Client: A loop arginine, flanked by two binder glutamates, stands out at this site on a putative TetR family transcriptional regulator from Planococcaceae.

The target is: MRKISPEERQIMRRSYAEKIMETVRTEGFISLTIQDLAHLMGISRASLYNFFASKEDLIQEVIEIYIDYLTRSNQFINNPRYPYIRRLPAVFEQAVFSTVYASEIYLNELKSECPEYYKRQIQVADERLLILHRFYKNGISDGDFNPLNPSLVIQQDEAALHKILNSSFLFDNDLSLEDCMYSYYEMMKHRSFSHNTLKPGKDPHIEKAVRVIINQLGKNTNIASRTLN

The starting minibinder is: MTLQELYEAAQEAEIEMYERKRARGDDDEPSELDLALYRLVAEVEEFYREVQSPSGRAPDGRLSPRQQAILDRLVAKLEAYLARR

Backbone model:
Amino acid sequence: MRKISPEERQIMRRSYAEKIMETVRTEGFISLTIQDLAHLMGISRASLYNFFASKEDLIQEVIEIYIDYLTRSNQFINNPRYPYIRRLPAVFEQAVFSTVYASEIYLNELKSECPEYYKRQIQVADERLLILHRFYKNGISDGDFNPLNPSLVIQQDEAALHKILNSSFLFDNDLSLEDCMYSYYEMMKHRSFSHNTLKPGKDPHIEKAVRVIINQLGKNTNIASRTLN
Amino acid sequence: MTLQELYEAAQEAEIEMYERKRARGDDDEPSELDLALYRLVAEVEEFYREVQSPSGRAPDGRLSPRQQAILDRLVAKLEAYLARR
Repeated sequence: MRKISPEERQIMRRSYAEKIMETVRTEGFISLTIQDLAHLMGISRASLYNFFASKEDLIQEVIEIYIDYLTRSNQFINNPRYPYIRRLPAVFEQAVFSTVYASEIYLNELKSECPEYYKRQIQVADERLLILHRFYKNGISDGDFNPLNPSLVIQQDEAALHKILNSSFLFDNDLSLEDCMYSYYEMMKHRSFSHNTLKPGKDPHIEKAVRVIINQLGKNTNIASRTLN
Repeated sequence: MTLQELYEAAQEAEIEMYERKRARGDDDEPSELDLALYRLVAEVEEFYREVQSPSGRAPDGRLSPRQQAILDRLVAKLEAYLARR
């Protein structure tokens, strides 16, 4: 067997971590054994140890991927040179991942097992709220947005996404995740933009956001589930 | 062109597109050239994130040959866009 390059090793580590992201966010990680993790990755326990020094090393890789999704759009959302209609799809995408990658089960386990990562993820959440308050406040001040209270708008989306991203909700209402995401984004647009600033027609930027969401969540949207092993 | 320079140039090209549309009062559907820029910006952002991620970073901060080939292709796409706009 030829040696893999450092780049190839890094790609494989990410690929394996991605295979357990759904389980970690829905069930946590404390109860997962190395055998459970290897099974989810489709590899042997020995092969897992070739890529990860420990369970902690693997879980930290997953946490870094979550934090990347939570923070990747911050500079963009905060950049006033982009029009609000260009930034709103990123606000939506970030709201989805802020809901699913901050599950209560996962965060409680993070607090007990990886307190420095817990602290970091709380700081990420605090920064997001400051950026979102500024985004909505500036949109109101600039006349682009209806004068809706930003705290209530943010909370409305958090509460709604928590409910509608549940696979039983989607099944019971005969909705695909894709249709649900497009429909919710349209509700955000019509809520936020005033009658005079709401632009008709296709929004090409939502397609990228929905594709990212589907790629990451398309197998299972449950925030907490113990049956996915 | 470095990856950082490509990332910044792609962002600036998109911003300038919006600024030109605003200056003209243009409310039209995105053109095919606009859509090409949207797709290019998305590809550049995805590549930028890949290289900056812990799994994508080389210890010395240099691009791999595969990453360099991707960079060169994306730079060529940006140059083609700028020539057409």

Consultant: Every structure and outcome we discuss is a computed prediction, not a measurement.

Client: In the binder's first helix, E12 and E19 both form salt bridges with that arginine, target R81. Is the E12D, E19Y mutant expected to keep, gain or lose binding?

Consultant: Likely to lose a great deal. No reliable binding arrangement emerges. Shortening one acid and removing the other probably weakens the pairing, though their effects cannot be separated.

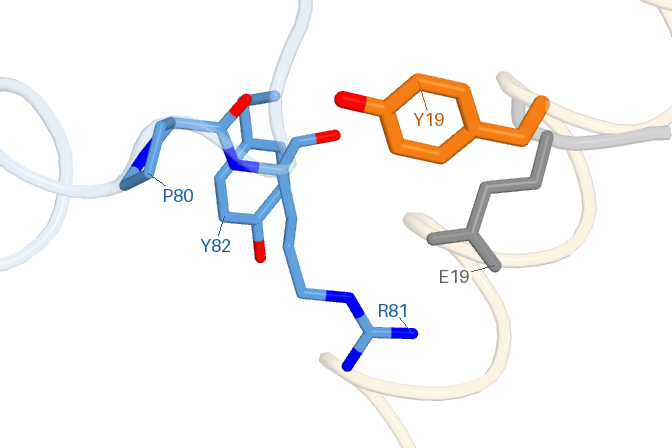
E19Y overlaid on the earlier pose near target R81 and Y82, with the old side chain gray, the new orange and target residues blue. The close-ups each come from a single predicted structure, whose polar contacts are dashed; the description keeps to bonds found in a majority of the models.

Client: Binder I15 rests against target R81 and Y82, while loop residue D27 pairs with target K199. I15W with D27E: good idea or bad?

Consultant: Bad; predicted binding drops sharply. The binder has no convincing placement. Tryptophan may be too bulky, but the longer acid could also contribute.

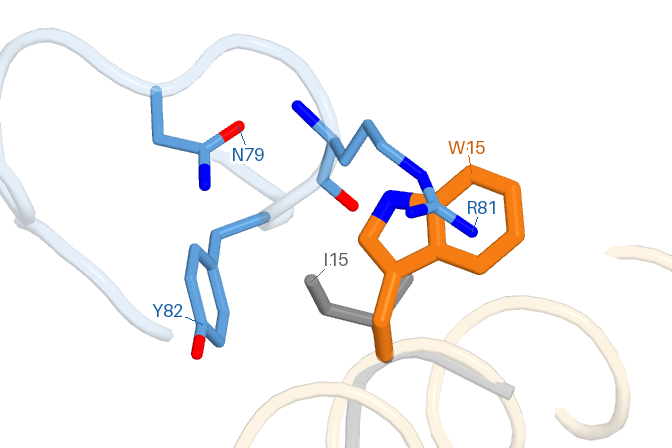
I15W overlaid on the earlier pose near target R81 and Y82.

Client: Is binding diminished by E19R alone, which replaces one partner of target R81?

Consultant: Yes, it is predicted to be diminished. The new arginine finds no lasting contact, presumably because a positive side chain cannot pair with another.

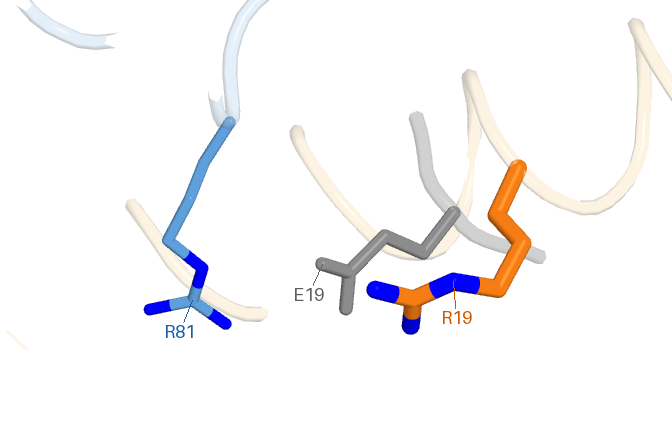
E19R beside target R81.

Client: First-helix Y18 lies against target Y82, P83 and R86 and hydrogen-bonds to target H205. Would Y18D be an upgrade, with E12Q neutralizing a partner of target R81?

Consultant: No, a large predicted downgrade. The complex becomes uncertain, plausibly from losing both a broad aromatic surface and a salt bridge.

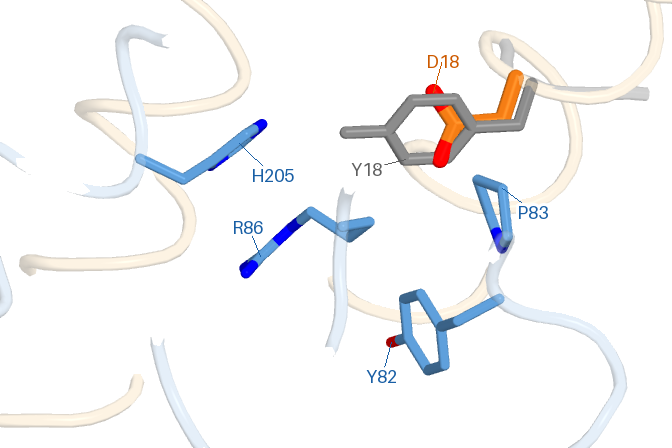
Y18D overlaid on the earlier pose near target Y82, P83, R86 and H205.

Client: I15M with E19Y changes two binder residues touching target R81. Should that keep, gain or lose binding?

Consultant: Likely to lose heavily, with no dependable docking. Both mutants containing E19Y fare badly, but neither isolates it.

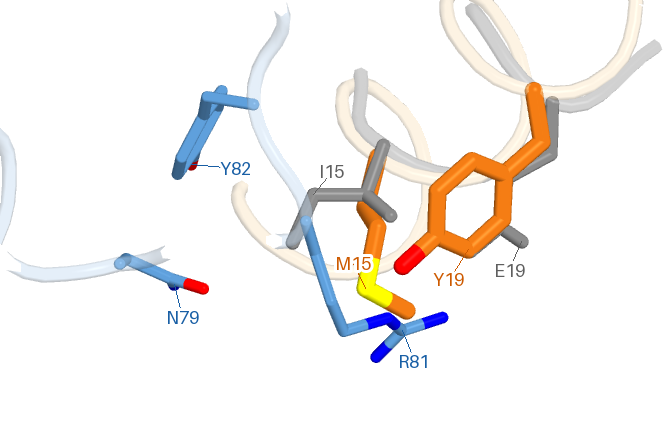
I15M and E19Y overlaid on the earlier pose near target R81 and Y82.

Client: R66, in the binder's third helix, forms a salt bridge with target E7. Is R66L a good idea or bad?

Consultant: Neither, really; predicted binding holds steady. The bridge disappears, as does binder S64's hydrogen bond to the same glutamate, suggesting both are dispensable.

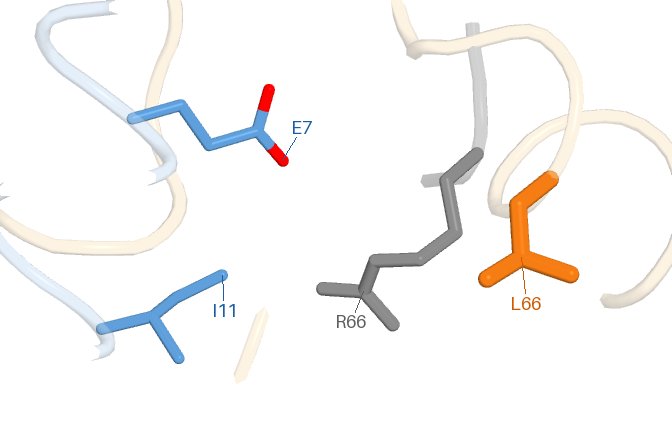
R66L near target E7 and I11.

Client: Does E19N, putting an amide in place of the acid paired with target R81, diminish binding?

Consultant: Yes, severely in the prediction, leaving no trustworthy pose. Every replacement here removes the negative charge and fares worse, so that charge probably matters.

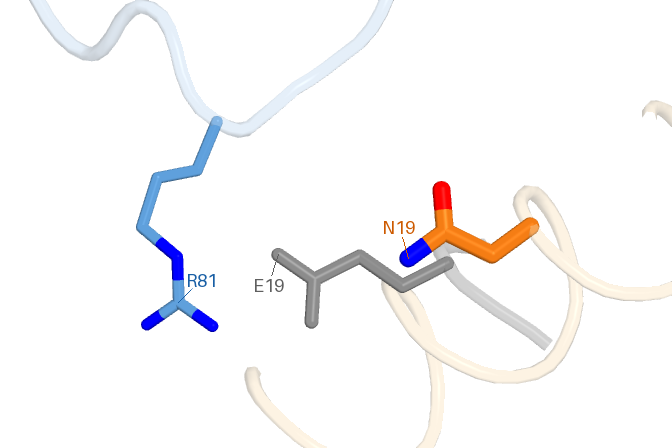
E19N beside target R81.

Client: Suppose Y18H alone changes the ring lying against target Y82, P83 and R86. An upgrade?

Consultant: No, a steep predicted downgrade. Placement becomes unreliable; the smaller, more polar histidine probably cannot reproduce tyrosine's packing.

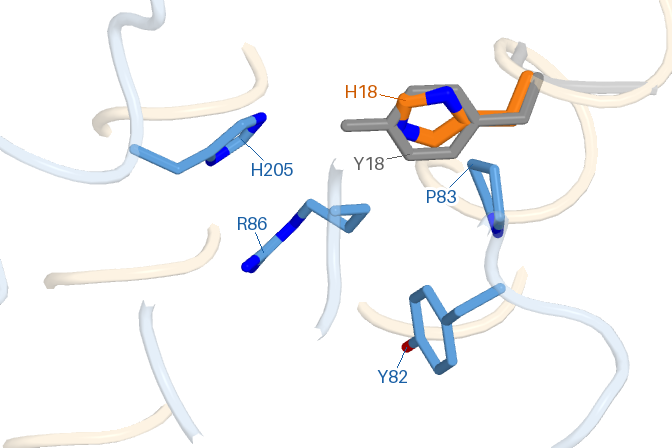
Y18H overlaid on the earlier pose near target Y82, P83, R86 and H205.

Client: Y38, in the binder's second helix, touches target P204 and H205. Would Y38M keep, gain or lose binding?

Consultant: Likely to gain, and it replaces the starting design as the current lead. Methionine meets target D203 and P204, and the binder shifts, perhaps helped by the flexible side chain. Binder E14 takes over Y18's hydrogen bond to target H205, binder E29 reaches target P200 and G201, and the S64 and R66 links to target E7 vanish.

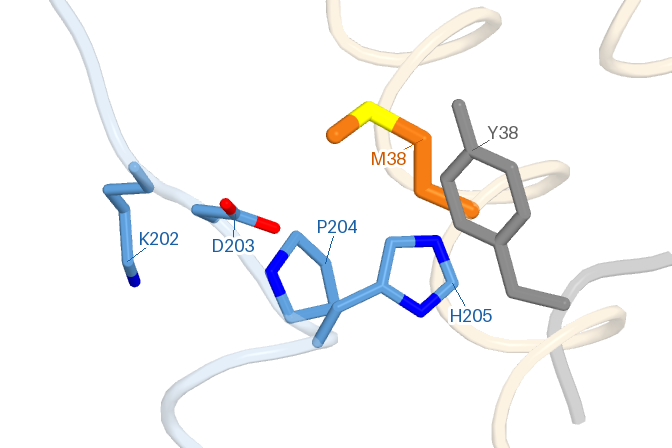
Y38M near target D203, P204 and H205.

Client: Besides that hydrogen bond, first-helix E14 makes a salt bridge with target R86. E14W: good idea or bad?

Consultant: Bad; expected binding falls steeply, with no credible arrangement. A bulky, neutral ring probably cannot replace an acid serving both polar partners.

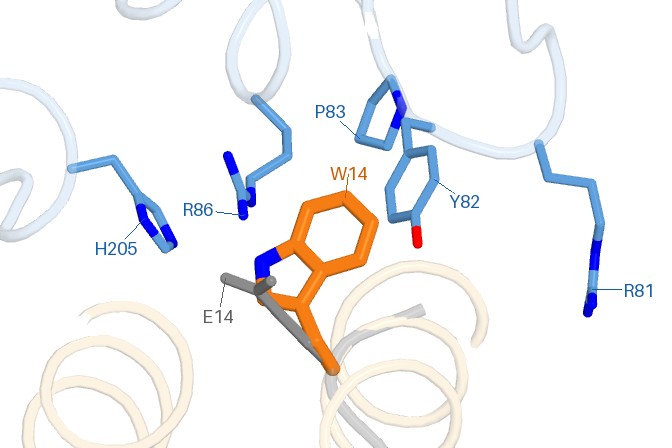
E14W overlaid on the earlier pose near target R86 and H205.

Client: On the second helix, L35 touches target K202 and P204. Binder R49 pairs with target E93 but sits near the target's positive R72 and K208. Is binding diminished by L35M with R49Q?

Consultant: No, it is predicted to be enhanced, and both join Y38M in the current lead. M35 rests on target P204, while Q49 only grazes the target. Binder A42 gains contact with target P204, and binder E46 with target K208 and R211, although some binder contacts from E29 and P59 go. Reduced repulsion is a plausible reason, but neither substitution can claim the credit alone.

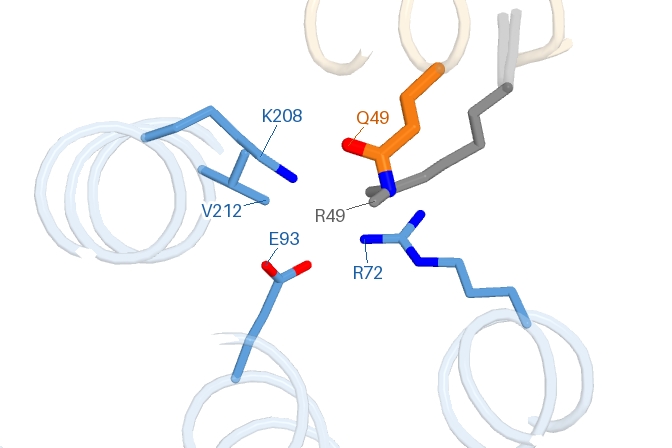
R49Q near target R72, E93, K208 and V212.

Client: Binder loop residue A58 just brushes target I11. Would A58Q be an upgrade?

Consultant: No, more of a wash in the prediction. Glutamine finds no stable partner. Binder S53 loses target E18 and binder P59 loses target M12, suggesting these contacts contribute little.

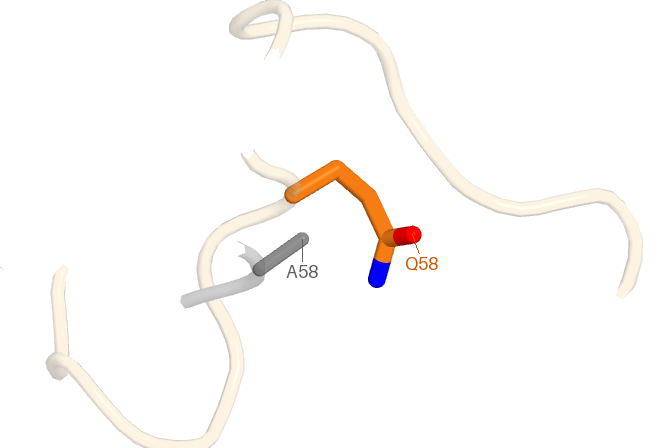
A58Q, with no target residue close enough to draw.

Client: Would P59D, replacing that loop proline against target M12, keep, gain or lose binding?

Consultant: Likely to keep it. Aspartate makes no persistent contact, and the loop loses links to target R14 and E18, while binder Q49 meets target R72. The loop seems peripheral.

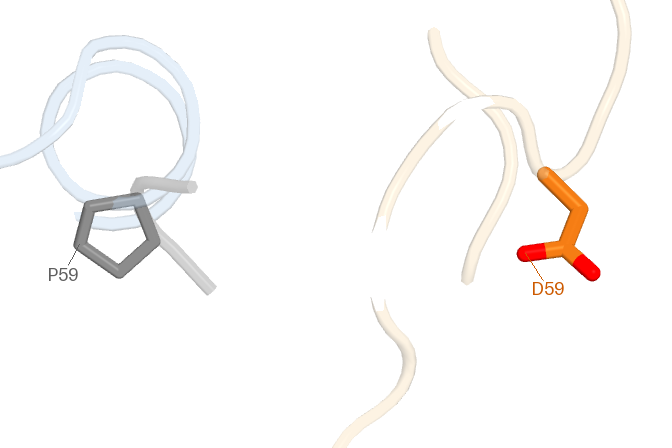
P59D, with the old binder overlaid on the new pose.

Client: Second-helix E45 now forms a salt bridge with target R86. Is E45R a good idea or bad?

Consultant: Bad; modelled binding drops. The binder sits differently, with the arginine pairing with target D68 but pressing against the target's positive R14. Reversing the charge probably disfavors the previous arrangement.

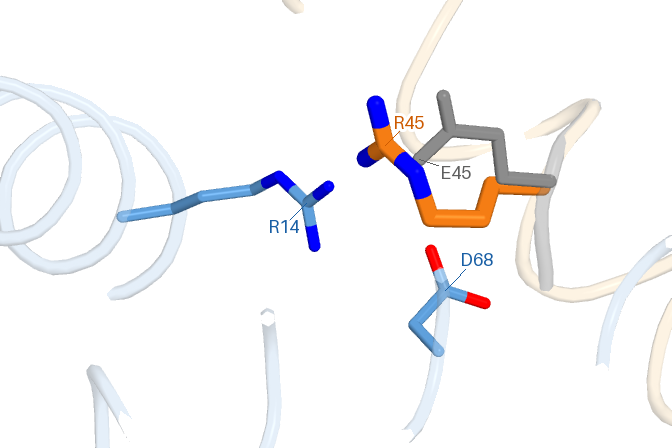
E45R near target R14 and D68, with the old binder overlaid on the new pose.

Client: Binder loop residue R57 hardly reaches target I11. Does R57M diminish binding?

Consultant: No, it is predicted to be undiminished. Methionine settles against that isoleucine while binder P59 loses target M12, possibly an even trade.

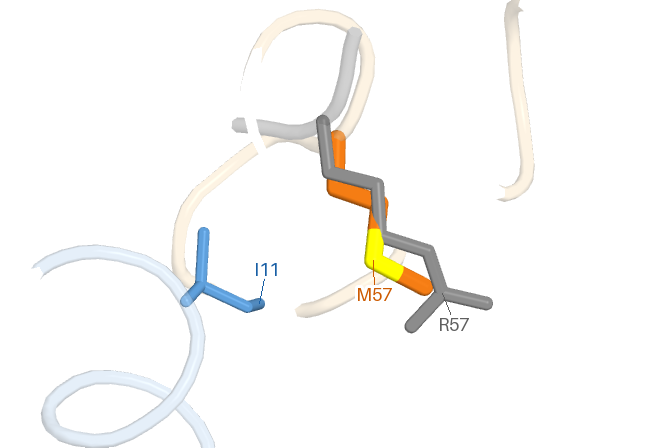
R57M beside target I11.

Client: Binder E14 engages target R86 and H205, and binder I15 touches target R81 and Y82. Suppose we swap in E14S and I15L. An upgrade?

Consultant: No, a major predicted downgrade, without a well-defined complex. Losing the acid would fit the E14W result, though leucine's different branching may also matter.

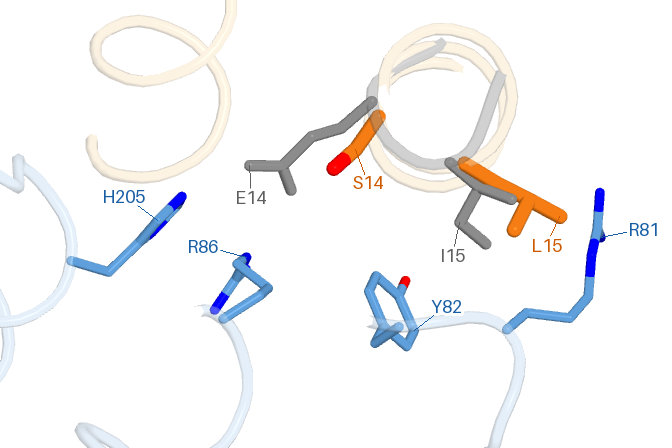
E14S and I15L overlaid on the earlier pose near target R81, Y82, R86 and H205.

Client: Second-helix R39 touches target P204 near the target's positive K202, and binder A58 skims target I11. Should R39E with A58Q keep, gain or lose binding?

Consultant: Likely to keep it. E39 retains the proline contact and pairs with target K202, while Q58 stays marginal and loop contacts to target E18 and M12 go. The contacts do not explain why the new bridge brings no gain.

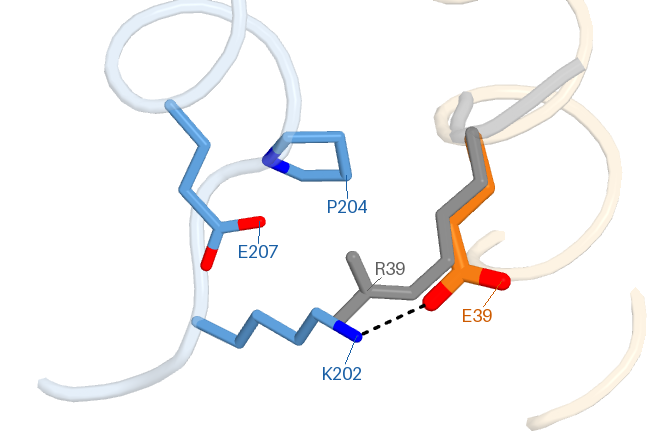
R39E near target K202, P204 and E207.

Client: Binder R66 has no regular target partner in the current lead. R66E: good idea or bad?

Consultant: Neither; computed binding holds steady. Glutamate also finds no partner, so this position probably lies outside the interface. Some contacts elsewhere change, including binder E46's lost packing against target R211.

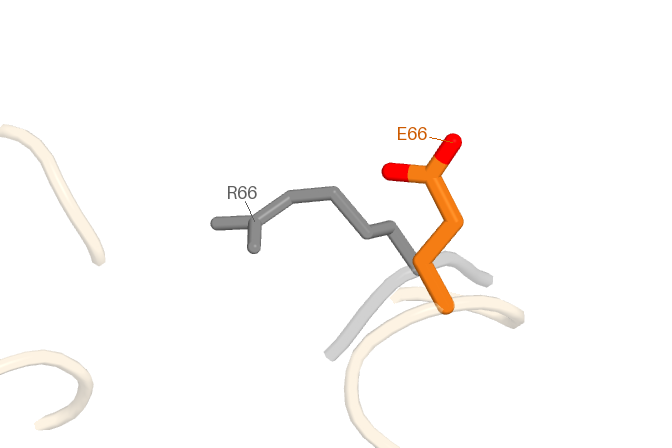
R66E, with no target residue close enough to draw.

Client: Which design comes out best overall?

Consultant: The one carrying L35M, Y38M and R49Q. It is predicted to bind far better than the start, with a confidently modelled interface.

Its sequence is: MTLQELYEAAQEAEIEMYERKRARGDDDEPSELDMALMRLVAEVEEFYQEVQSPSGRAPDGRLSPRQQAILDRLVAKLEAYLARR

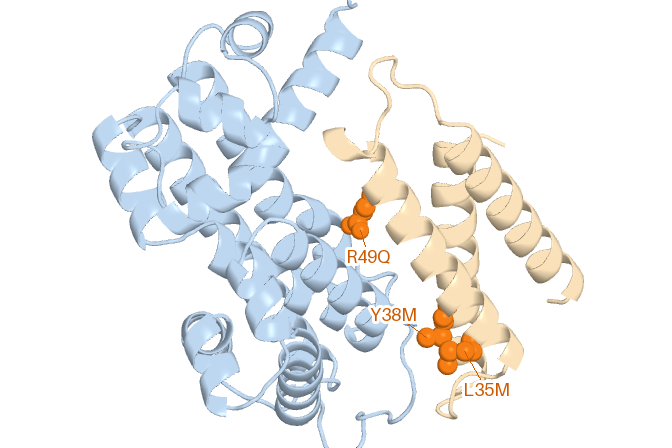
The final complex, with the target pale blue, the binder pale orange, and L35M, Y38M and R49Q as orange spheres.

Client: What does this target want from a binder?

Consultant: The predictions favor acids facing its arginines: binder E19 at target R81, and binder E14 and E45 at target R86. Binder E12 also pairs with target R81, though its separate importance is untested. They favor tyrosine at binder position 18 against target P83 and R86, and probably isoleucine at 15 against target R81 and Y82, although that position never changes alone.

Over target P204, they favor methionine at binder position 38. Methionine at 35 together with neutral glutamine at 49 is favored too. The binder's loop positions 57 to 59 and position 66 tolerate the substitutions tried without benefit. The predictions argue against removing or reversing the central negative charges, shrinking the ring at 18, or assuming that every added salt bridge helps.